The starting design is a nanobody of 123 residues, modelled against the strands and neighbouring loops of a bacterial EfeO-type cupredoxin-like domain-containing protein.

Target sequence: MAGNVIDIAADMGGFDRKTVRVRAGEPVTVRLTSLDNSHHTDGGGRHQWAVEELGVNIVAPPLGSSYRTFTPDKPGTYTFYCDICCGGRANPAMSGKLIVAG

Starting nanobody: EVKLVESGGGLVQPGGSLRLSCAASGGSARVNITGWYRQTPGKQRDLVADIFTNGETFYGDSVKGRFTISRDNTKNTVYLQMNSLKPEDTAVYYCARRDLGRLGGGIVAYEYWGQGTQVTVSS

Structure prediction before any mutation:
Amino acid sequence: MAGNVIDIAADMGGFDRKTVRVRAGEPVTVRLTSLDNSHHTDGGGRHQWAVEELGVNIVAPPLGSSYRTFTPDKPGTYTFYCDICCGGRANPAMSGKLIVAG
Amino acid sequence: EVKLVESGGGLVQPGGSLRLSCAASGGSARVNITGWYRQTPGKQRDLVADIFTNGETFYGDSVKGRFTISRDNTKNTVYLQMNSLKPEDTAVYYCARRDLGRLGGGIVAYEYWGQGTQVTVSS
């Protein structure tokens, strides 16, 4: 994975941070860690970090991690979300902003 | 409070090997991530390798296949075996640990850093 790593954690209460800032044209790795175990019936302890416009979809297993390296090319503000559980992207706790600076 | 003590750095010729150790005292977080970042002057710290509580390992692209991270839970120590060292691996190597917990109904991350150990790969 690329050395520019942004760690993000999630549980049933949401993400540990609601804003992520990156630069257009620079590769970035987002690594998602789930803090829920497999006994949760809503989503099975998995969590997601997804940005639809960029085609990024990260699903972390219960008490585990997953990552994706990508290069955002267009400056702007994008929504990231988890849609696996907890009301999905309509729940403000399960969404945040990815700010891509030019 | 967690304290991290690195050892094992030094000077080595290209193609050589070194083994770094990071001993942790304290810390009881159910989920933690422990490993190494490295830094050269004027650059940001880059991930070298880390290991999760569940045993999963992650490697930076520039070291994959040459470095191996491992953990001895009986000694609360994480090891980085560095093989096939190149001049480009010259840097200060920092042990880093990220403990994930809860406070006030939210996720809290605690970060701990070692003092740094110099690795120099030079003829």

Numbering runs sequentially along each chain, not by an antibody scheme. The binder's CDR2 lies over target Arg31, Thr33, Ser65 and Tyr67, while CDR3 forms salt bridges with target Asp11 and Asp16 and joins CDR1 around target Leu35. The framework meets the target's N-terminus. All structures and effects here come from computation: they are plausible predictions that no experiment has checked.

Each mutant is built from, and compared with, the best design so far, called the reference.

## F52Q, R98L and A109P

Binder Phe52 rests on target Arg31, Thr33 and Ser65, binder Arg98 pairs with target Asp16, and binder Ala109 has no steady partner. What happens with F52Q, R98L and A109P?

The modelled interface improves, and this mutant becomes the reference. Gln52 hydrogen-bonds to the backbone of target Leu63, Leu98 lies against target Asp7, and Pro109 grazes target Asp16. An amide may suit that exposed backbone better than a ring, though no mutation can be credited alone.

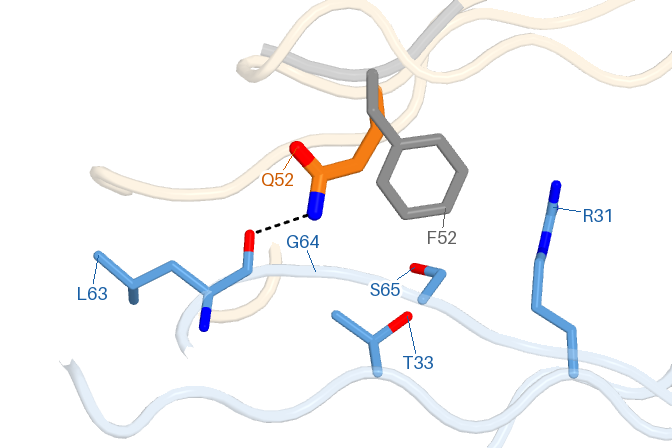
F52Q is shown with the old side chain gray, the new one orange, and target Arg31, Thr33, Leu63, Gly64 and Ser65 blue. Each close-up shows one of several predicted models, with close polar atoms joined by dashes; a bond that most other predictions lack is treated as absent in the text.

## R30S and Q52F

Binder Arg30 only brushes target Leu35, Asn37 and Leu63, while binder Gln52 bonds to the target's backbone. How do R30S and Q52F fare?

The modelled interface deteriorates sharply. Ser30 has no lasting contact, and Phe52 regains its old packing at the expense of the hydrogen bond, which may be the more valuable interaction.

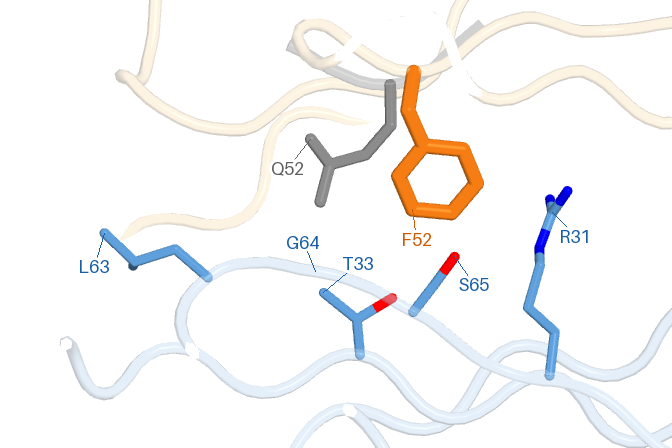
Q52F appears beside target Arg31, Thr33, Leu63 and Ser65.

## I33L and P109M

Binder Ile33 leans on target Arg31, and binder Pro109 skims target Asp16. What do I33L and P109M do?

A large deterioration of the modelled interface follows, leaving no reliable placement to inspect. Isoleucine's branching or proline's rigidity may help shape the binding loops.

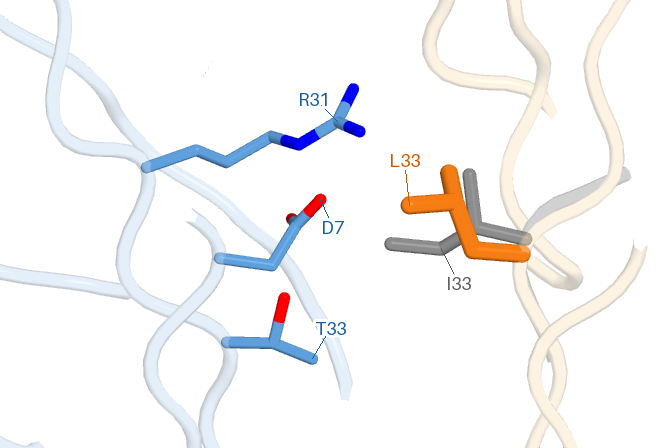
I33L is laid onto the reference pose near target Asp7, Arg31 and Thr33.

## I33T and I107L

Binder Ile107 nestles among target Ala9, Ala10, Asp11, Asp16 and Leu35. What if I107L comes with I33T, which alters a neighbour of target Arg31?

The modelled interface deteriorates greatly. The nanobody sits differently, with Thr33 on target Asp11 and Leu107 on target Asp7. The earlier fit may depend on the shape of either isoleucine.

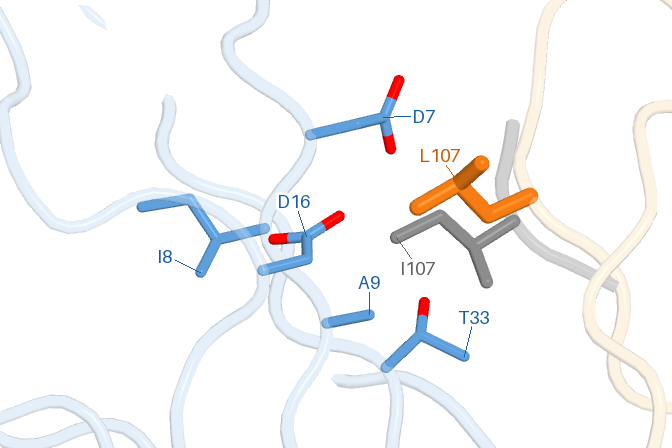
I107L is shown with the binders overlaid near target Asp7, Ala9 and Asp16.

## F58L and R102N

Binder Phe58 touches target Val5 and Tyr67, and binder Arg102 forms salt bridges with target Asp11 and Asp36. Where do F58L and R102N lead?

They make the modelled interface deteriorate markedly. Leu58 keeps the same partners, but Asn102 holds none, so the lost charge pairing is the likelier cause.

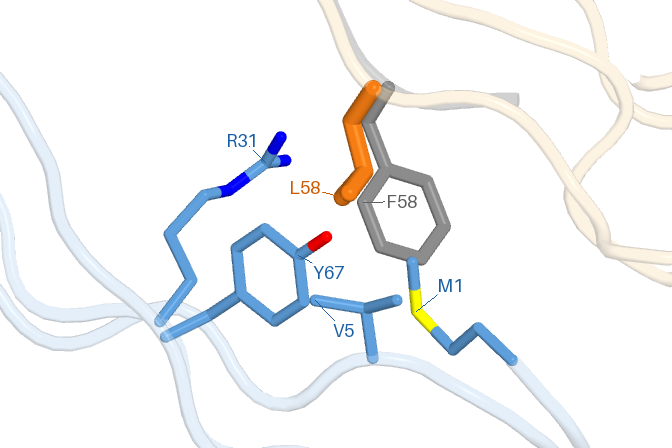
F58L is drawn with target Met1, Val5, Arg31 and Tyr67.

## F58L, L100I and I107R

Binder Leu100 covers target Ala9, Thr33 and Leu35, sharing a patch with binder Ile107, while binder Phe58 meets target Val5 and Tyr67. What comes of F58L, L100I and I107R?

The modelled interface deteriorates severely, and no dependable arrangement emerges. A long, charged arginine may fit poorly on this largely nonpolar patch, despite the aspartates nearby.

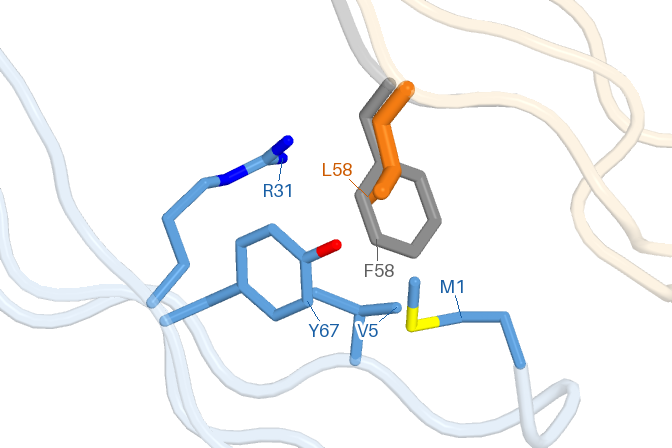
F58L is seen near target Met1, Val5, Arg31 and Tyr67.

## T53S and E111Y

Neither Thr53 nor Glu111 of the binder steadily touches the target. What is the effect of T53S and E111Y?

The modelled interface improves, and both mutations are carried forward. Ser53 stays unengaged, but Tyr111 settles against target Met1, Ala2 and Asp7, hydrogen-bonding to Asp7 and the Met1 backbone. Replacing a carboxylate with a hydrogen-bond donor plausibly suits this acidic spot.

Framework Tyr37 and Gln44 also join the interface, and binder Gln52 now bonds to the backbone of target Ser65 instead of Leu63.

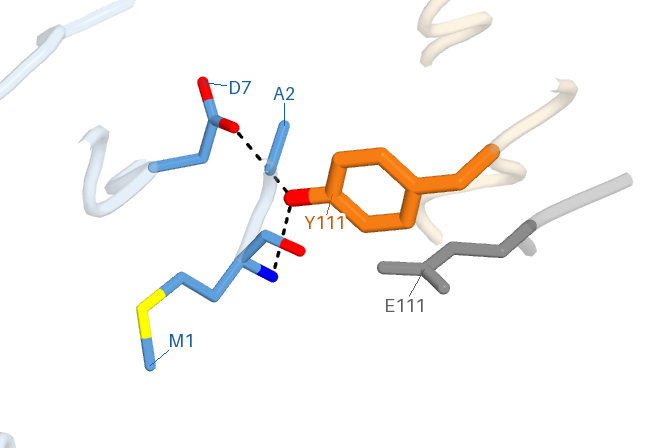
E111Y is shown with target Met1, Ala2 and Asp7.

## Q52R and F58I

With binder Gln52 on target Ser65 and binder Phe58 on target Tyr67, how does the design respond to Q52R and F58I?

Its modelled interface deteriorates steeply, and its position becomes uncertain. Arginine may be too long for the backbone contact, or isoleucine a poor substitute for the ring.

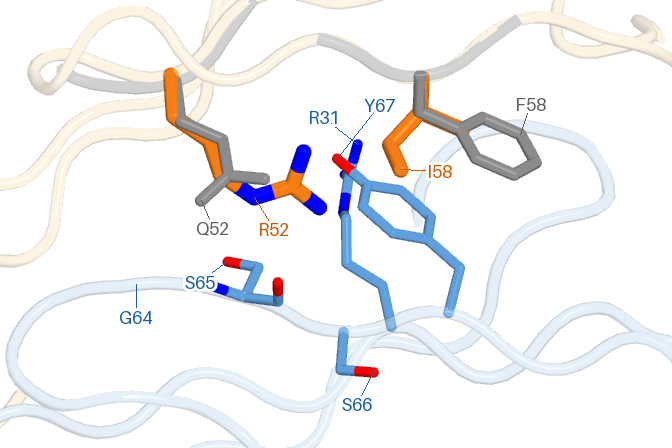
Q52R and F58I are laid onto the reference pose near target Arg31, Ser65 and Tyr67.

## F58A and Y111L

Binder Phe58 lies against target Tyr67, and binder Tyr111 against target Met1, Ala2 and Asp7. What happens when F58A and Y111L replace both rings?

The modelled interface deteriorates heavily, with no convincing placement. Alanine offers little packing surface and leucine has no hydroxyl, and either could be responsible.

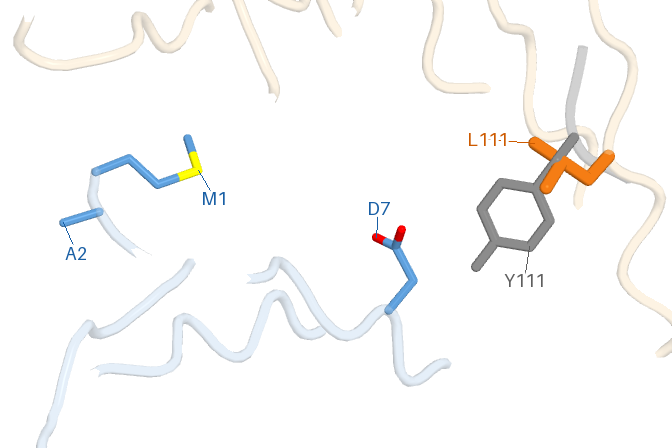
Y111L appears with target Met1, Ala2 and Asp7.

## Q52L, F58E and R102I

Binder Gln52, Phe58 and Arg102 engage target Ser65, Tyr67 and Asp11 respectively. What do Q52L, F58E and R102I bring?

They bring a large deterioration of the modelled interface. The nanobody shifts, with Leu52 on target Gly64, Glu58 on target Met1 and Tyr67, and Ile102 hardly reaching target Asp11 and Leu35. Losing the backbone bond and the salt bridge probably contributes.

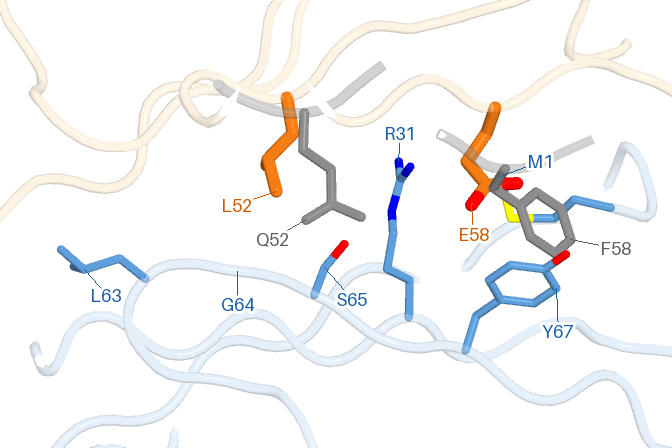
Q52L and F58E are drawn near target Met1, Gly64, Ser65 and Tyr67.

## N32Y and G106R

Binder Asn32 in CDR1 and Gly106 in CDR3 have no regular target partners. What follows from N32Y and G106R?

The modelled interface improves, making this the reference. Neither Tyr32 nor Arg106 steadily touches the target, so the contacts do not explain the gain.

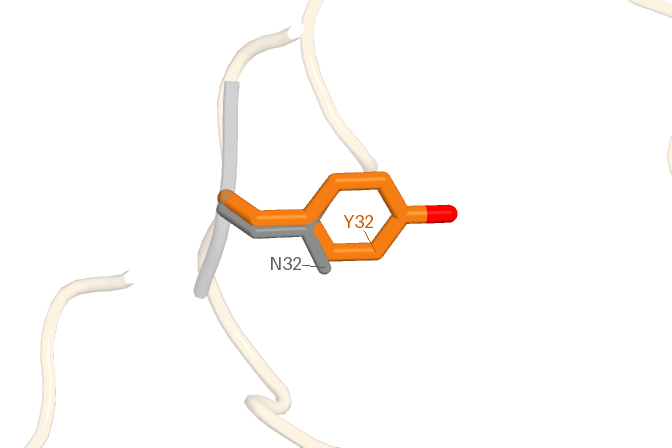
N32Y is shown with no target residue close enough to draw.

## I33W and R102T

Binder Ile33 rests on target Arg31, while binder Arg102 pairs with target Asp11 and lies along target Leu35. How do I33W and R102T turn out?

The modelled interface deteriorates drastically, and the nanobody cannot be placed with confidence. Tryptophan may crowd its site, and threonine cannot supply a salt bridge.

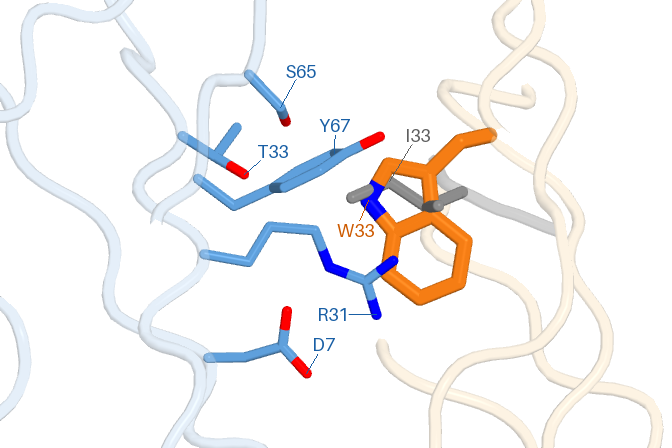
I33W is seen with target Asp7, Arg31, Thr33, Ser65 and Tyr67.

## Q52F, L98R and Y111E

Binder Gln52 bonds to target Ser65, and binder Leu98 and Tyr111 both touch target Asp7. What if Q52F, L98R and Y111E restore the starting residues?

The modelled interface deteriorates by a wide margin. In a shifted pose, Phe52 meets target Thr33 and Arg98 recovers its salt bridge with target Asp16, but Glu111 finds no partner. The bridge apparently cannot offset what is lost.

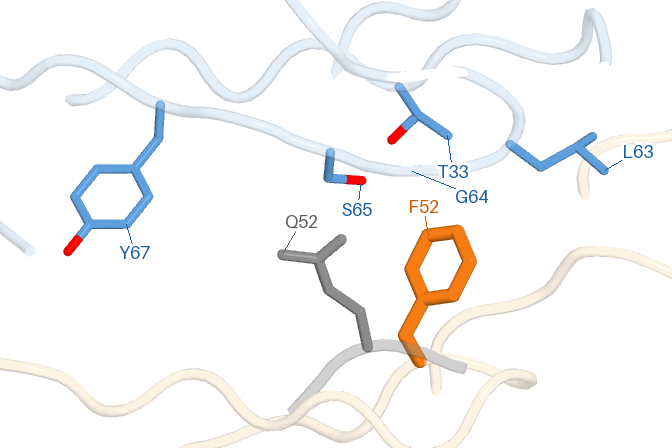
Q52F appears near target Thr33, Ser65 and Tyr67.

## Q52F and L98R

And what if binder Tyr111 stays, with only Q52F and L98R changing the residues on target Ser65 and Asp7?

Again the modelled interface deteriorates greatly. The pose shifts, putting Phe52 on target Arg31, Thr33 and Ser65, and Arg98 against target Asp7 without a salt bridge. Gln52, Leu98 or both therefore seem to matter even with the tyrosine present.

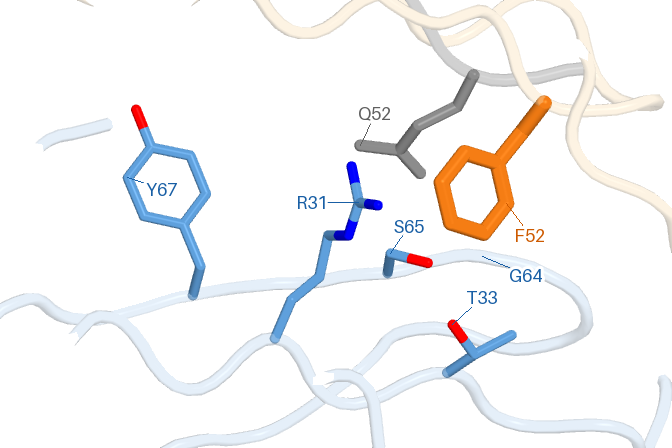
Q52F is drawn beside target Arg31, Thr33 and Ser65.

## V31F and L98D

Binder Val31 touches target Leu35 and Leu63, and binder Leu98 touches target Asp7. What becomes of a mutant with V31F and L98D?

Its modelled interface deteriorates sharply, without a trustworthy pose. Phenylalanine may be too bulky beside the leucines, and aspartate may repel target Asp7.

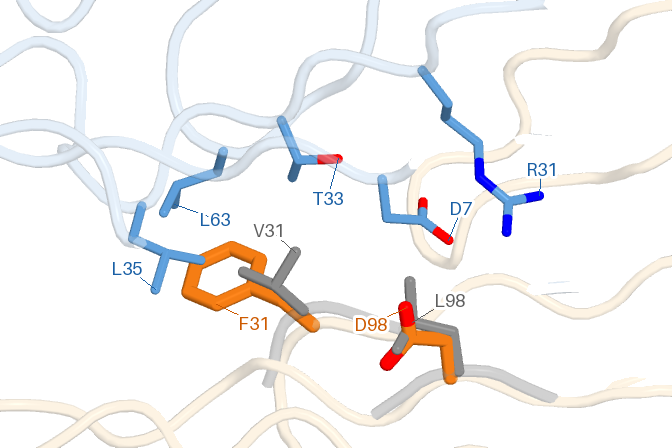
V31F and L98D are laid onto the reference pose near target Asp7, Leu35 and Leu63.

## Q52P and Y111P

Binder Gln52 and Tyr111 hydrogen-bond to the target's backbone at Ser65 and Met1. What do Q52P and Y111P change?

The modelled interface deteriorates markedly. Pro52 still touches target Ser65 but makes no hydrogen bond, Pro111 disengages, and the shifted framework loses contacts with target Asn4 and Arg31. Proline's lack of a donor and its constrained backbone may both play a part.

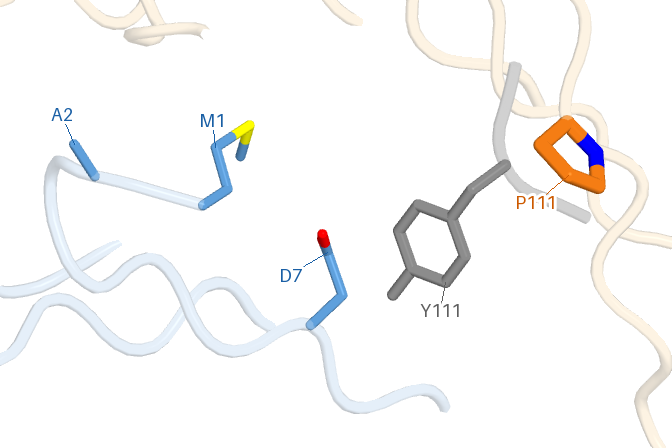
Y111P is shown beside target Met1, Ala2 and Asp7.

## I33P and Y111F

Binder Ile33 lies on target Arg31, and binder Tyr111 bonds to target Met1 and Asp7. How does the design take I33P with Y111F?

The modelled interface deteriorates severely. The nanobody adopts another pose, with Pro33 on target Asp11 and Phe111 unengaged. The missing hydroxyl may matter, but proline could equally distort CDR1.

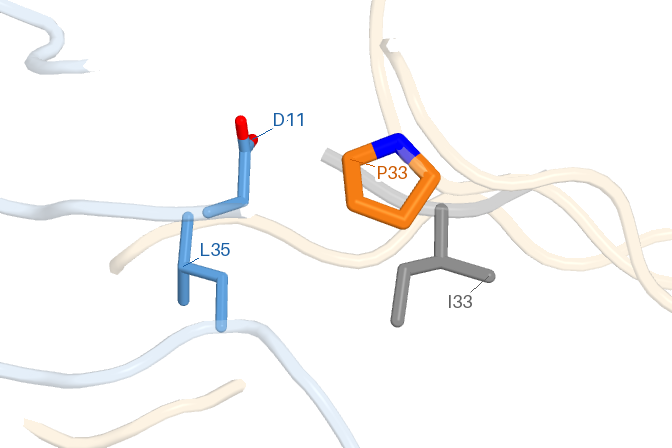
I33P is shown with the binders overlaid near target Asp11 and Leu35.

## What the predictions favor

The best design overall is the reference established by N32Y and G106R, which also carries F52Q, T53S, R98L, A109P and E111Y. Its interface is confidently modelled and greatly improved over the start.

Final nanobody: EVKLVESGGGLVQPGGSLRLSCAASGGSARVYITGWYRQTPGKQRDLVADIQSNGETFYGDSVKGRFTISRDNTKNTVYLQMNSLKPEDTAVYYCARLDLGRLGGRIVPYYYWGQGTQVTVSS

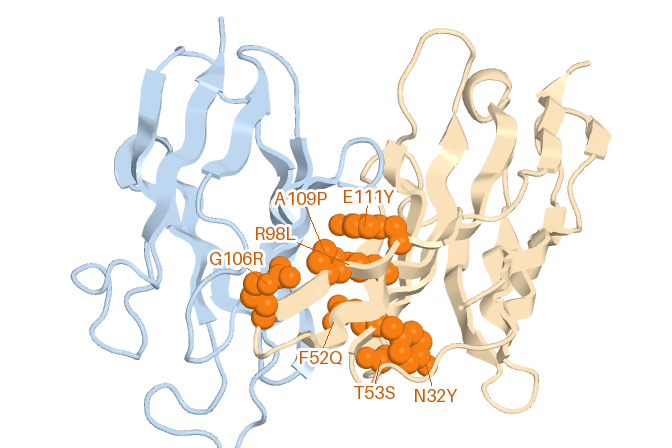
The whole final complex has the target in pale blue and the binder in pale orange, with side chains that differ from the start as orange spheres.

The predictions favor aliphatic side chains around target Leu35, supplied by binder Val31, Leu100 and Ile107, along with binder Ile33 on target Arg31 and binder Leu98 on target Asp7. They favor charge where it has a partner: binder Asp50 with target Arg31, and binder Arg102 with target Asp11.

They also favor an amide at binder position 52 for the target's backbone, an aromatic ring at 58 against target Tyr67, and a tyrosine at 111 that both packs and hydrogen-bonds at target Met1 and Asp7. The binder's framework, through Tyr37, Gln44 to Leu47 and Trp113, holds the target's N-terminal stretch.

Because the mutations come in groups, the cautions are inferences. The predictions disfavor added bulk at binder position 31, losing the positive charge at 102, placing an acid near target Asp7, and giving up the hydrogen bonds at binder positions 52 and 111. At binder Ile33 and Ile107, even a swap to leucine looks best avoided.